Biochemist: A phenylalanine in a target loop sits amid the side chains of our starting nanobody. The target is a DUF3006 domain-containing protein from Mesorhizobium, possibly just one domain of it.

Target: MEHRHAIRRINDGLWEVYDIDDGRVVFADGVALTNLRDDEALDALELLKGGFLVPSSAPKPADSSLEDTLRSTIRKMKN

Starting nanobody: QVQLQESGGGLVEAGGSLRLSCLGSGLFGSLDTVGWFRQAPGKEREFVASISSSDGSTNYADSVKGRFTISRDNAKNTVYLQMSSLKPEDTAVYYCAGRRTGTPPVWGQGTQVTVSS

Predicted structure:
Amino acid sequence: MEHRHAIRRINDGLWEVYDIDDGRVVFADGVALTNLRDDEALDALELLKGGFLVPSSAPKPADSSLEDTLRSTIRKMKN
Amino acid sequence: QVQLQESGGGLVEAGGSLRLSCLGSGLFGSLDTVGWFRQAPGKEREFVASISSSDGSTNYADSVKGRFTISRDNAKNTVYLQMSSLKPEDTAVYYCAGRRTGTPPVWGQGTQVTVSS
Repeated sequence: MEHRHAIRRINDGLWEVYDIDDGRVVFADGVALTNLRDDEALDALELLKGGFLVPSSAPKPADSSLEDTLRSTIRKMKN
Repeated sequence: QVQLQESGGGLVEAGGSLRLSCLGSGLFGSLDTVGWFRQAPGKEREFVASISSSDGSTNYADSVKGRFTISRDNAKNTVYLQMSSLKPEDTAVYYCAGRRTGTPPVWGQGTQVTVSS
């Protein structure tokens, strides 16, 4: 469904992807899709629509290595 | 590992049809999602269509809904993109992509689709 996920601004220059139905931040690969540039958030939204990022039901503890891997995955899928 | 090989690209007149194929090898069955992206010169690569390995559900970019159909033949390890009602703006290199959650994506080398007016 094209309006299940959306992006919202959290402060200057930073965005997050959220679930429209419950207002919660979306997790993919165990990582919250937050603190993203606008282009990264839009790219993440596109990849979620395509199933190349899959929402996680169980959040993982914050880990900069996982965050870096997720950002790299988004970048590699979008060039 | 998984390797993906696209075929079926070519030159087609506007309003025409074309079918792309993506043949998978190796651990193709381990991919959770297989699909298509495209990239026109000077533009960012964009999602086109995908199919889930687990339940066969499909997703499409808004720009191709109703014109393109993705399907999979498990016996042949092949994913297809049937393109219809083609427009010049569909001109791009089309890439097959696959991903298992938590792992890096895999890409084919691309196949050129050119739609003439």

Structural biologist: That is Phe52, numbering sequentially along each chain. The binder's Thr33, Phe37, Phe47, Ser50, Ala97 and Arg99 surround it. Every structure and outcome here comes from computation, with no affinity measured. Each step is compared with the parent, the best design so far.

Biochemist: What about changing the binder's Ser50 to Gly and Pro105 to Thr?

Structural biologist: Ser50, in CDR2, hydrogen-bonds to the backbone of target Gly50 and lies against Phe52. Pro105, in CDR3, rests on target Met77. Predicted affinity falls sharply, and no reliable pose emerges. Losing the serine hydroxyl may matter, but the changes cannot be separated.

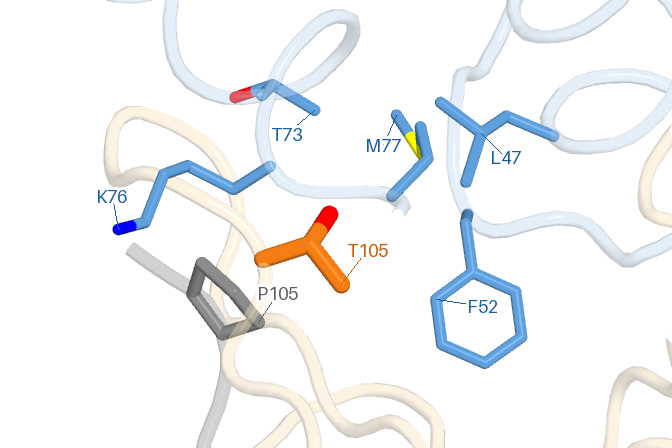
Pro105 to Thr near target Phe52, Thr73 and Met77, with the old side chain gray, the new one orange and target residues blue. In every panel, a dashed line is a polar contact in that particular model; the text follows the consensus of the predictions, so the two can differ.

Biochemist: And Ser50 to Thr alone?

Structural biologist: Serine's bond to the target backbone uses a hydroxyl, which threonine also has. The change is strongly disfavored by the calculation, leaving the placement uncertain. The extra methyl probably crowds the target loop.

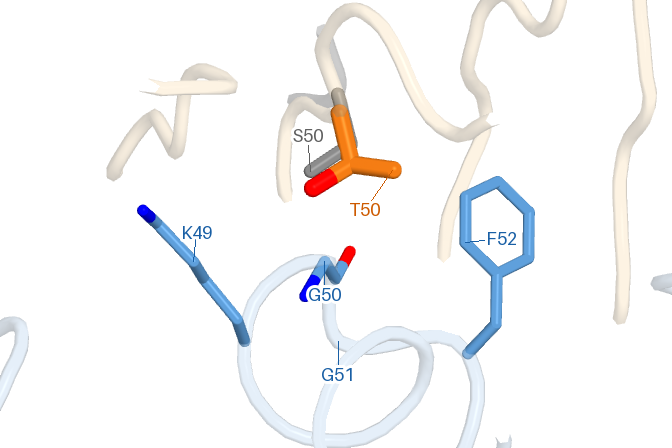
Ser50 to Thr, laid onto the parent's pose, near target Gly50, Gly51 and Phe52.

Biochemist: What happens with Gly102 to Asp and Pro105 to Glu?

Structural biologist: Both are in CDR3, where Gly102 grazes target Asp29 and Pro105 meets Met77. The predicted effect is positive, and this becomes the parent. Asp102 makes a backbone hydrogen bond to Asp29, despite their like charges. Glu105 still rests on Met77, while binder Arg99 leaves target Thr73. The new bond may help, though neither change can take sole credit.

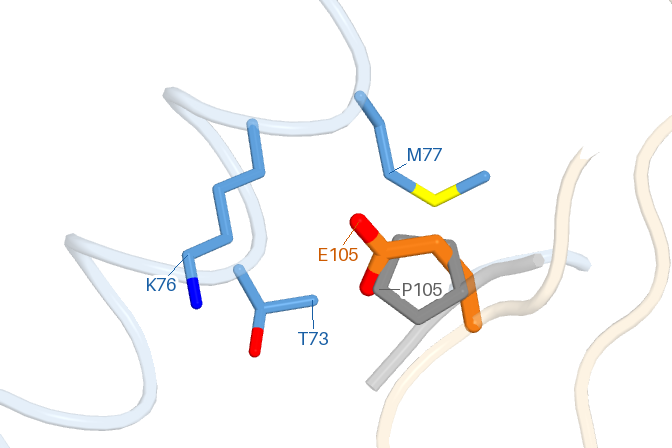
Pro105 to Glu beside target Thr73, Lys76 and Met77.

Biochemist: Then Asp102 to Glu?

Structural biologist: Asp102 has that backbone bond, with its charge close to Asp29's. Predicted affinity rises, so Glu102 is carried forward alongside Glu105. It keeps the bond, packs against Asp29 and forms a salt bridge with target Lys60. The extra methylene probably carries the carboxylate past the acid to the lysine.

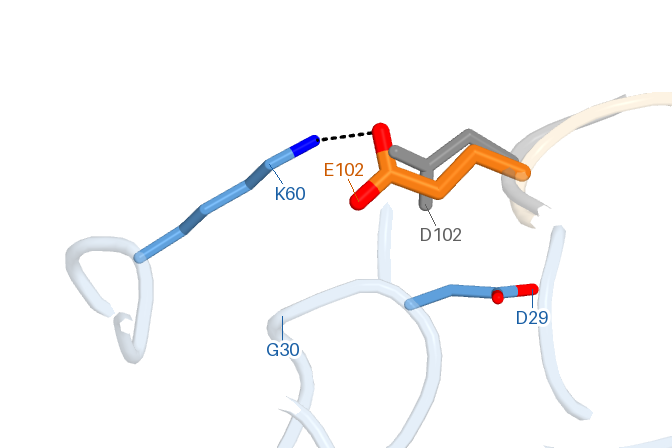
Asp102 to Glu with target Asp29, Gly30 and Lys60.

Biochemist: How does Thr101 to Gly fare?

Structural biologist: This CDR3 threonine only brushes target Asp29 and Val54. The variant ranks far lower. Gly101 has no stable contact, Glu102 loses its backbone bond and sits near Asp29's like charge, and Ser50 slips off Phe52. Threonine may hold the loop in a shape that flexible glycine cannot maintain.

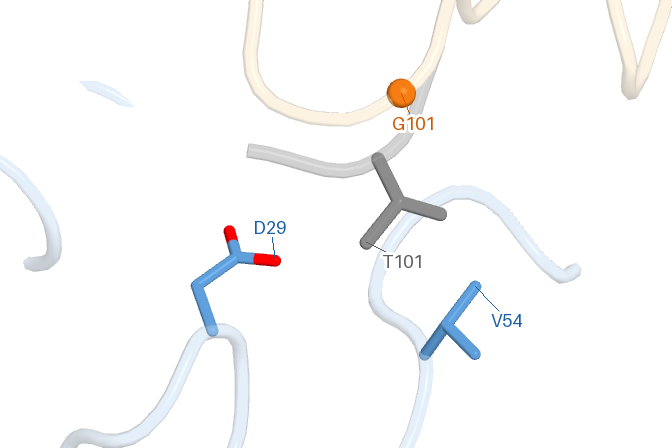
Thr101 to Gly near target Asp29 and Val54.

Biochemist: Suppose we change Arg99 to Trp and Glu102 to Val?

Structural biologist: Arg99, in CDR3, forms a salt bridge with target Asp29, lies against Phe52 and hydrogen-bonds to its backbone. Glu102 engages Asp29 and Lys60. This is expected to be a much weaker binder, with no dependable pose. Neither replacement can form a salt bridge, which is a plausible cause.

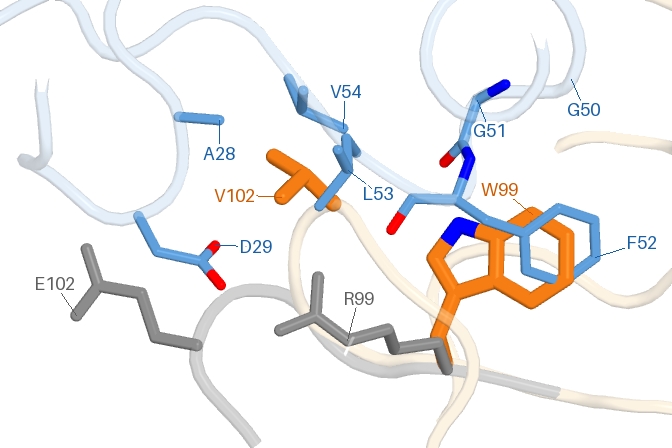
Arg99 to Trp and Glu102 to Val, laid onto the parent's pose, near target Asp29, Phe52 and Val54.

Biochemist: What of Gly35 to Tyr with Glu105 to Met?

Structural biologist: Gly35, in CDR1, makes slight contact with target Phe52, and Glu105 leans on Met77. The predicted effect is strongly negative, and the complex cannot be placed with confidence. Methionine could suit a nonpolar neighbor, but tyrosine may occupy space that Phe52 needs.

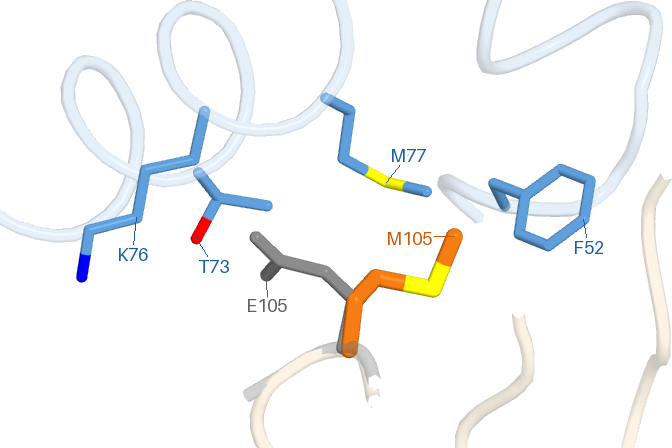
Glu105 to Met, laid onto the parent's pose, near target Phe52, Lys76 and Met77.

Biochemist: And Gly35 to Leu with Glu102 to Thr?

Structural biologist: Gly35 borders the target's Phe52 ring, while Glu102 reaches Lys60. The pair ranks far below the parent and has no convincing pose. Leucine could crowd the ring, and threonine lacks the charge for the bridge, so either might be responsible.

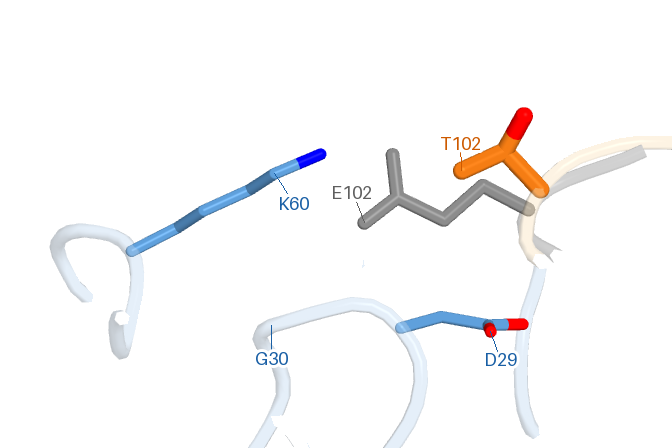
Glu102 to Thr, laid onto the parent's pose, near target Asp29, Gly30 and Lys60.

Biochemist: What do Thr33 to Gly and Glu105 to Arg do?

Structural biologist: Thr33, in CDR1, hydrogen-bonds to the backbone of target Gly51 and packs against Gly51 and Phe52. Glu105 touches Met77. Predicted affinity falls steeply, with the binding arrangement unresolved. Glycine removes both hydroxyl and packing surface, while arginine puts positive charge near target Lys76. Both could contribute.

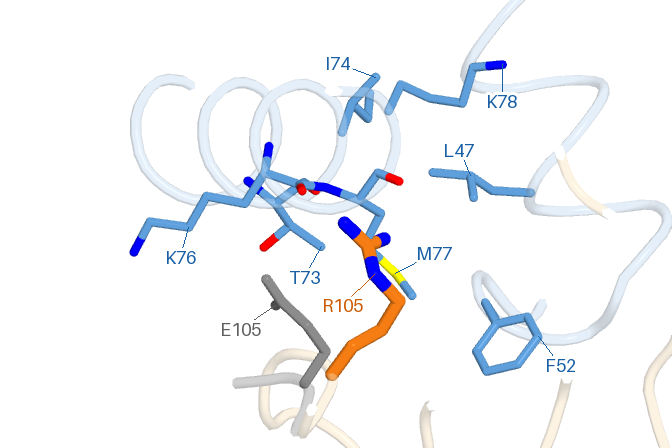
Glu105 to Arg, laid onto the parent's pose, near target Thr73, Lys76, Met77 and Lys78.

Biochemist: How about Ala97 to Glu?

Structural biologist: Ala97, at the base of CDR3, presses its methyl against target Phe52. The calculation heavily disfavors the change and offers no trustworthy pose. A larger, charged group is probably hard to bury against that ring.

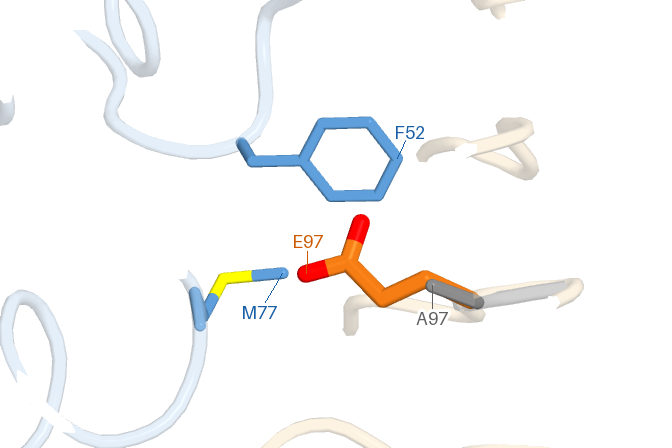
Ala97 to Glu, laid onto the parent's pose, near target Phe52 and Met77.

Biochemist: And Gly35 to Ala by itself?

Structural biologist: The glycine only skims target Phe52. With alanine, the design ranks far lower and lacks a credible pose. As with tyrosine and leucine, I infer a shortage of room: even a methyl seems too much, though the backbone may also need glycine's freedom.

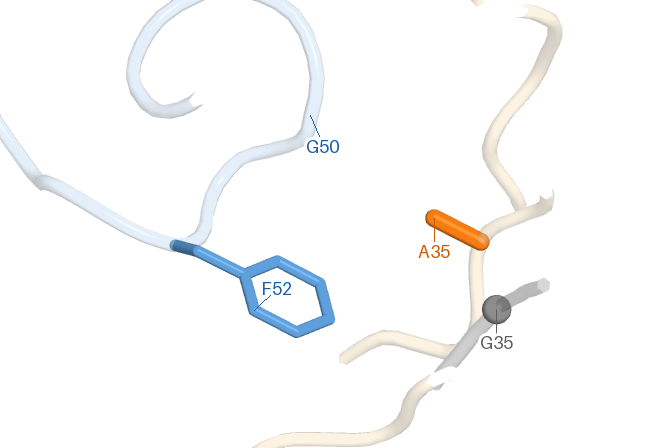
Gly35 to Ala near target Gly50 and Phe52.

Biochemist: What about Val34 to Ser with Glu102 to Val?

Structural biologist: Val34, in CDR1, hardly meets target Phe52, and Glu102 bonds to Asp29 and Lys60. The result is expected to be a far weaker binder. Ser34 stays marginal, while Val102 packs on Asp29 without the backbone bond or salt bridge. Those losses could explain it, although serine may also loosen the nanobody's core.

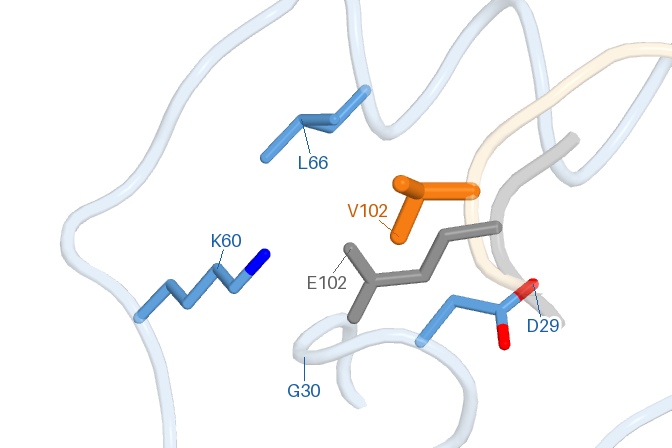
Glu102 to Val near target Asp29, Lys60 and Leu66.

Biochemist: Now Thr33 to Tyr and Glu105 to Ile?

Structural biologist: Thr33 bonds to target Gly51 and touches Phe52, while Glu105 sits on Met77. The predicted effect is negative. Tyr33 keeps the packing but loses the bond, and Ile105 shifts to target Phe52, Thr73 and Lys76. Binder Phe47, Ser50 and Glu102 pick up contacts, but framework Glu44 and Arg45 let go of target Lys78. The new packing apparently does not repay the losses.

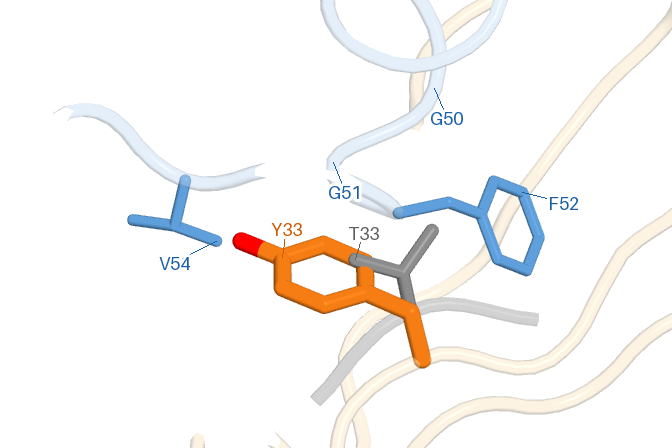
Thr33 to Tyr near target Gly51, Phe52 and Val54.

Biochemist: And Thr33 to Ser alone?

Structural biologist: Threonine brings a hydroxyl and a methyl to target Gly51 and Phe52. Predicted affinity falls a long way. Serine only grazes the loop and loses the hydrogen bond. The methyl probably both fills space and orients the hydroxyl.

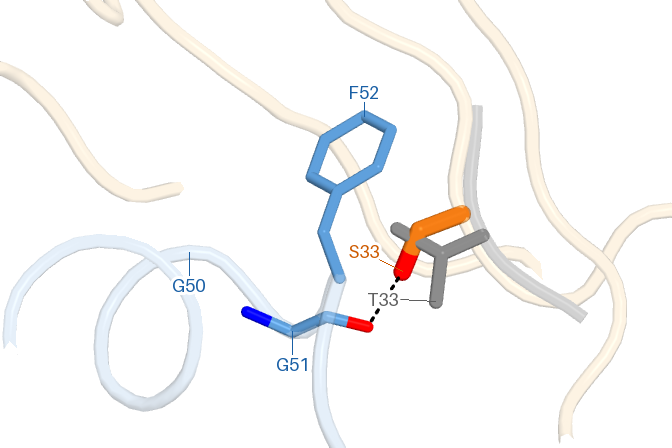
Thr33 to Ser near target Gly50, Gly51 and Phe52.

Biochemist: What comes of Glu102 to Gln with Glu105 to Ala?

Structural biologist: Glu102 engages target Asp29 and Lys60, and Glu105 contacts Met77. The pair is strongly disfavored by the calculation. Gln102 touches target Asp29 and Leu66, without the bridge or backbone bond. Ala105 makes a backbone bond to target Thr73, and binder Arg45 and Pro104 gain packing, but the hold on target Lys78 disappears. Charge at 102 likely matters, though this step does not isolate it.

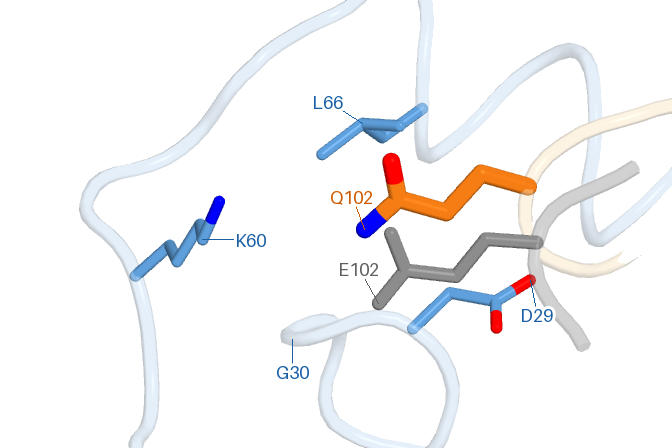
Glu102 to Gln near target Asp29, Lys60 and Leu66.

Biochemist: And Val34 to Asn with Arg99 to Gly?

Structural biologist: Val34 is at the fringe of target Phe52, whereas Arg99 links Phe52 and Asp29. This ranks far lower, with no well-defined pose. Removing arginine's bonds is a likely cause, but a polar residue at 34 could also disturb the fold.

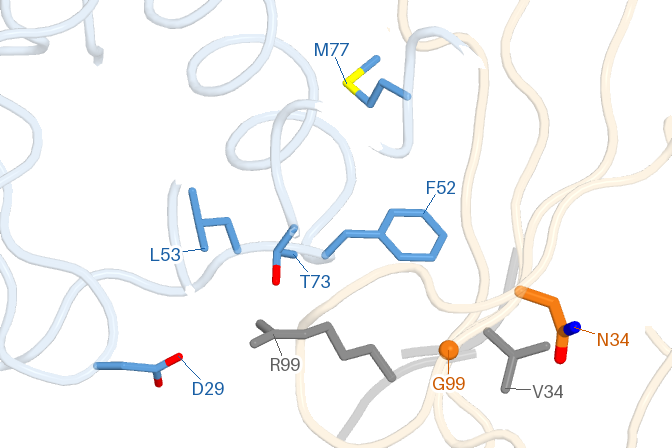
Arg99 to Gly and Val34 to Asn near target Asp29, Phe52 and Leu53.

Biochemist: Which design is best overall?

Structural biologist: The one carrying Gly102 to Glu and Pro105 to Glu. It ranks far above the start, with a confidently predicted interface.

Its sequence: QVQLQESGGGLVEAGGSLRLSCLGSGLFGSLDTVGWFRQAPGKEREFVASISSSDGSTNYADSVKGRFTISRDNAKNTVYLQMSSLKPEDTAVYYCAGRRTETPEVWGQGTQVTVSS

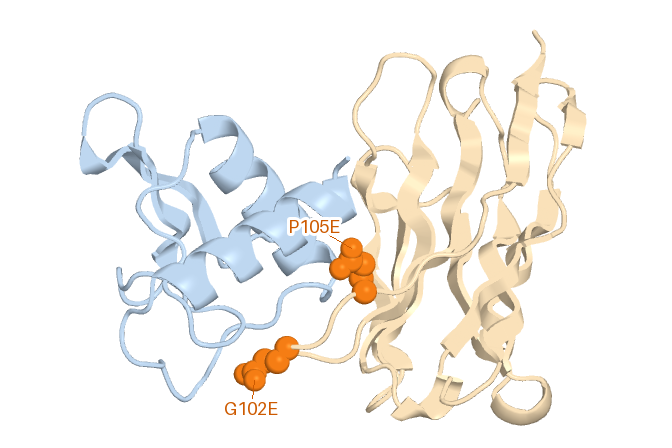
The whole final complex, target pale blue and binder pale orange, with the side chains that differ from the start as orange spheres.

Biochemist: So what does this target want from a binder?

Structural biologist: The predictions favor a close fit around target Phe52: Gly35 and Ala97 leaving room, and Thr33 and Ser50 bonding to the loop's backbone. They favor Arg99 opposite target Asp29, Thr101 apparently steadying CDR3, and a long acidic side chain at 102 reaching target Lys60. Glu105 accompanies these against target Met77, though its own contribution is unresolved.

The binder's Phe37, Phe47 and Trp107 supply aromatic packing, Arg45 holds target Lys78, and Asp62 pairs with target Lys49, but none of these is varied. The calculations argue against added bulk or charge beside Phe52, swapping serine and threonine at 33 or 50, glycine at 101, and combinations that remove the charge at 99 or 102.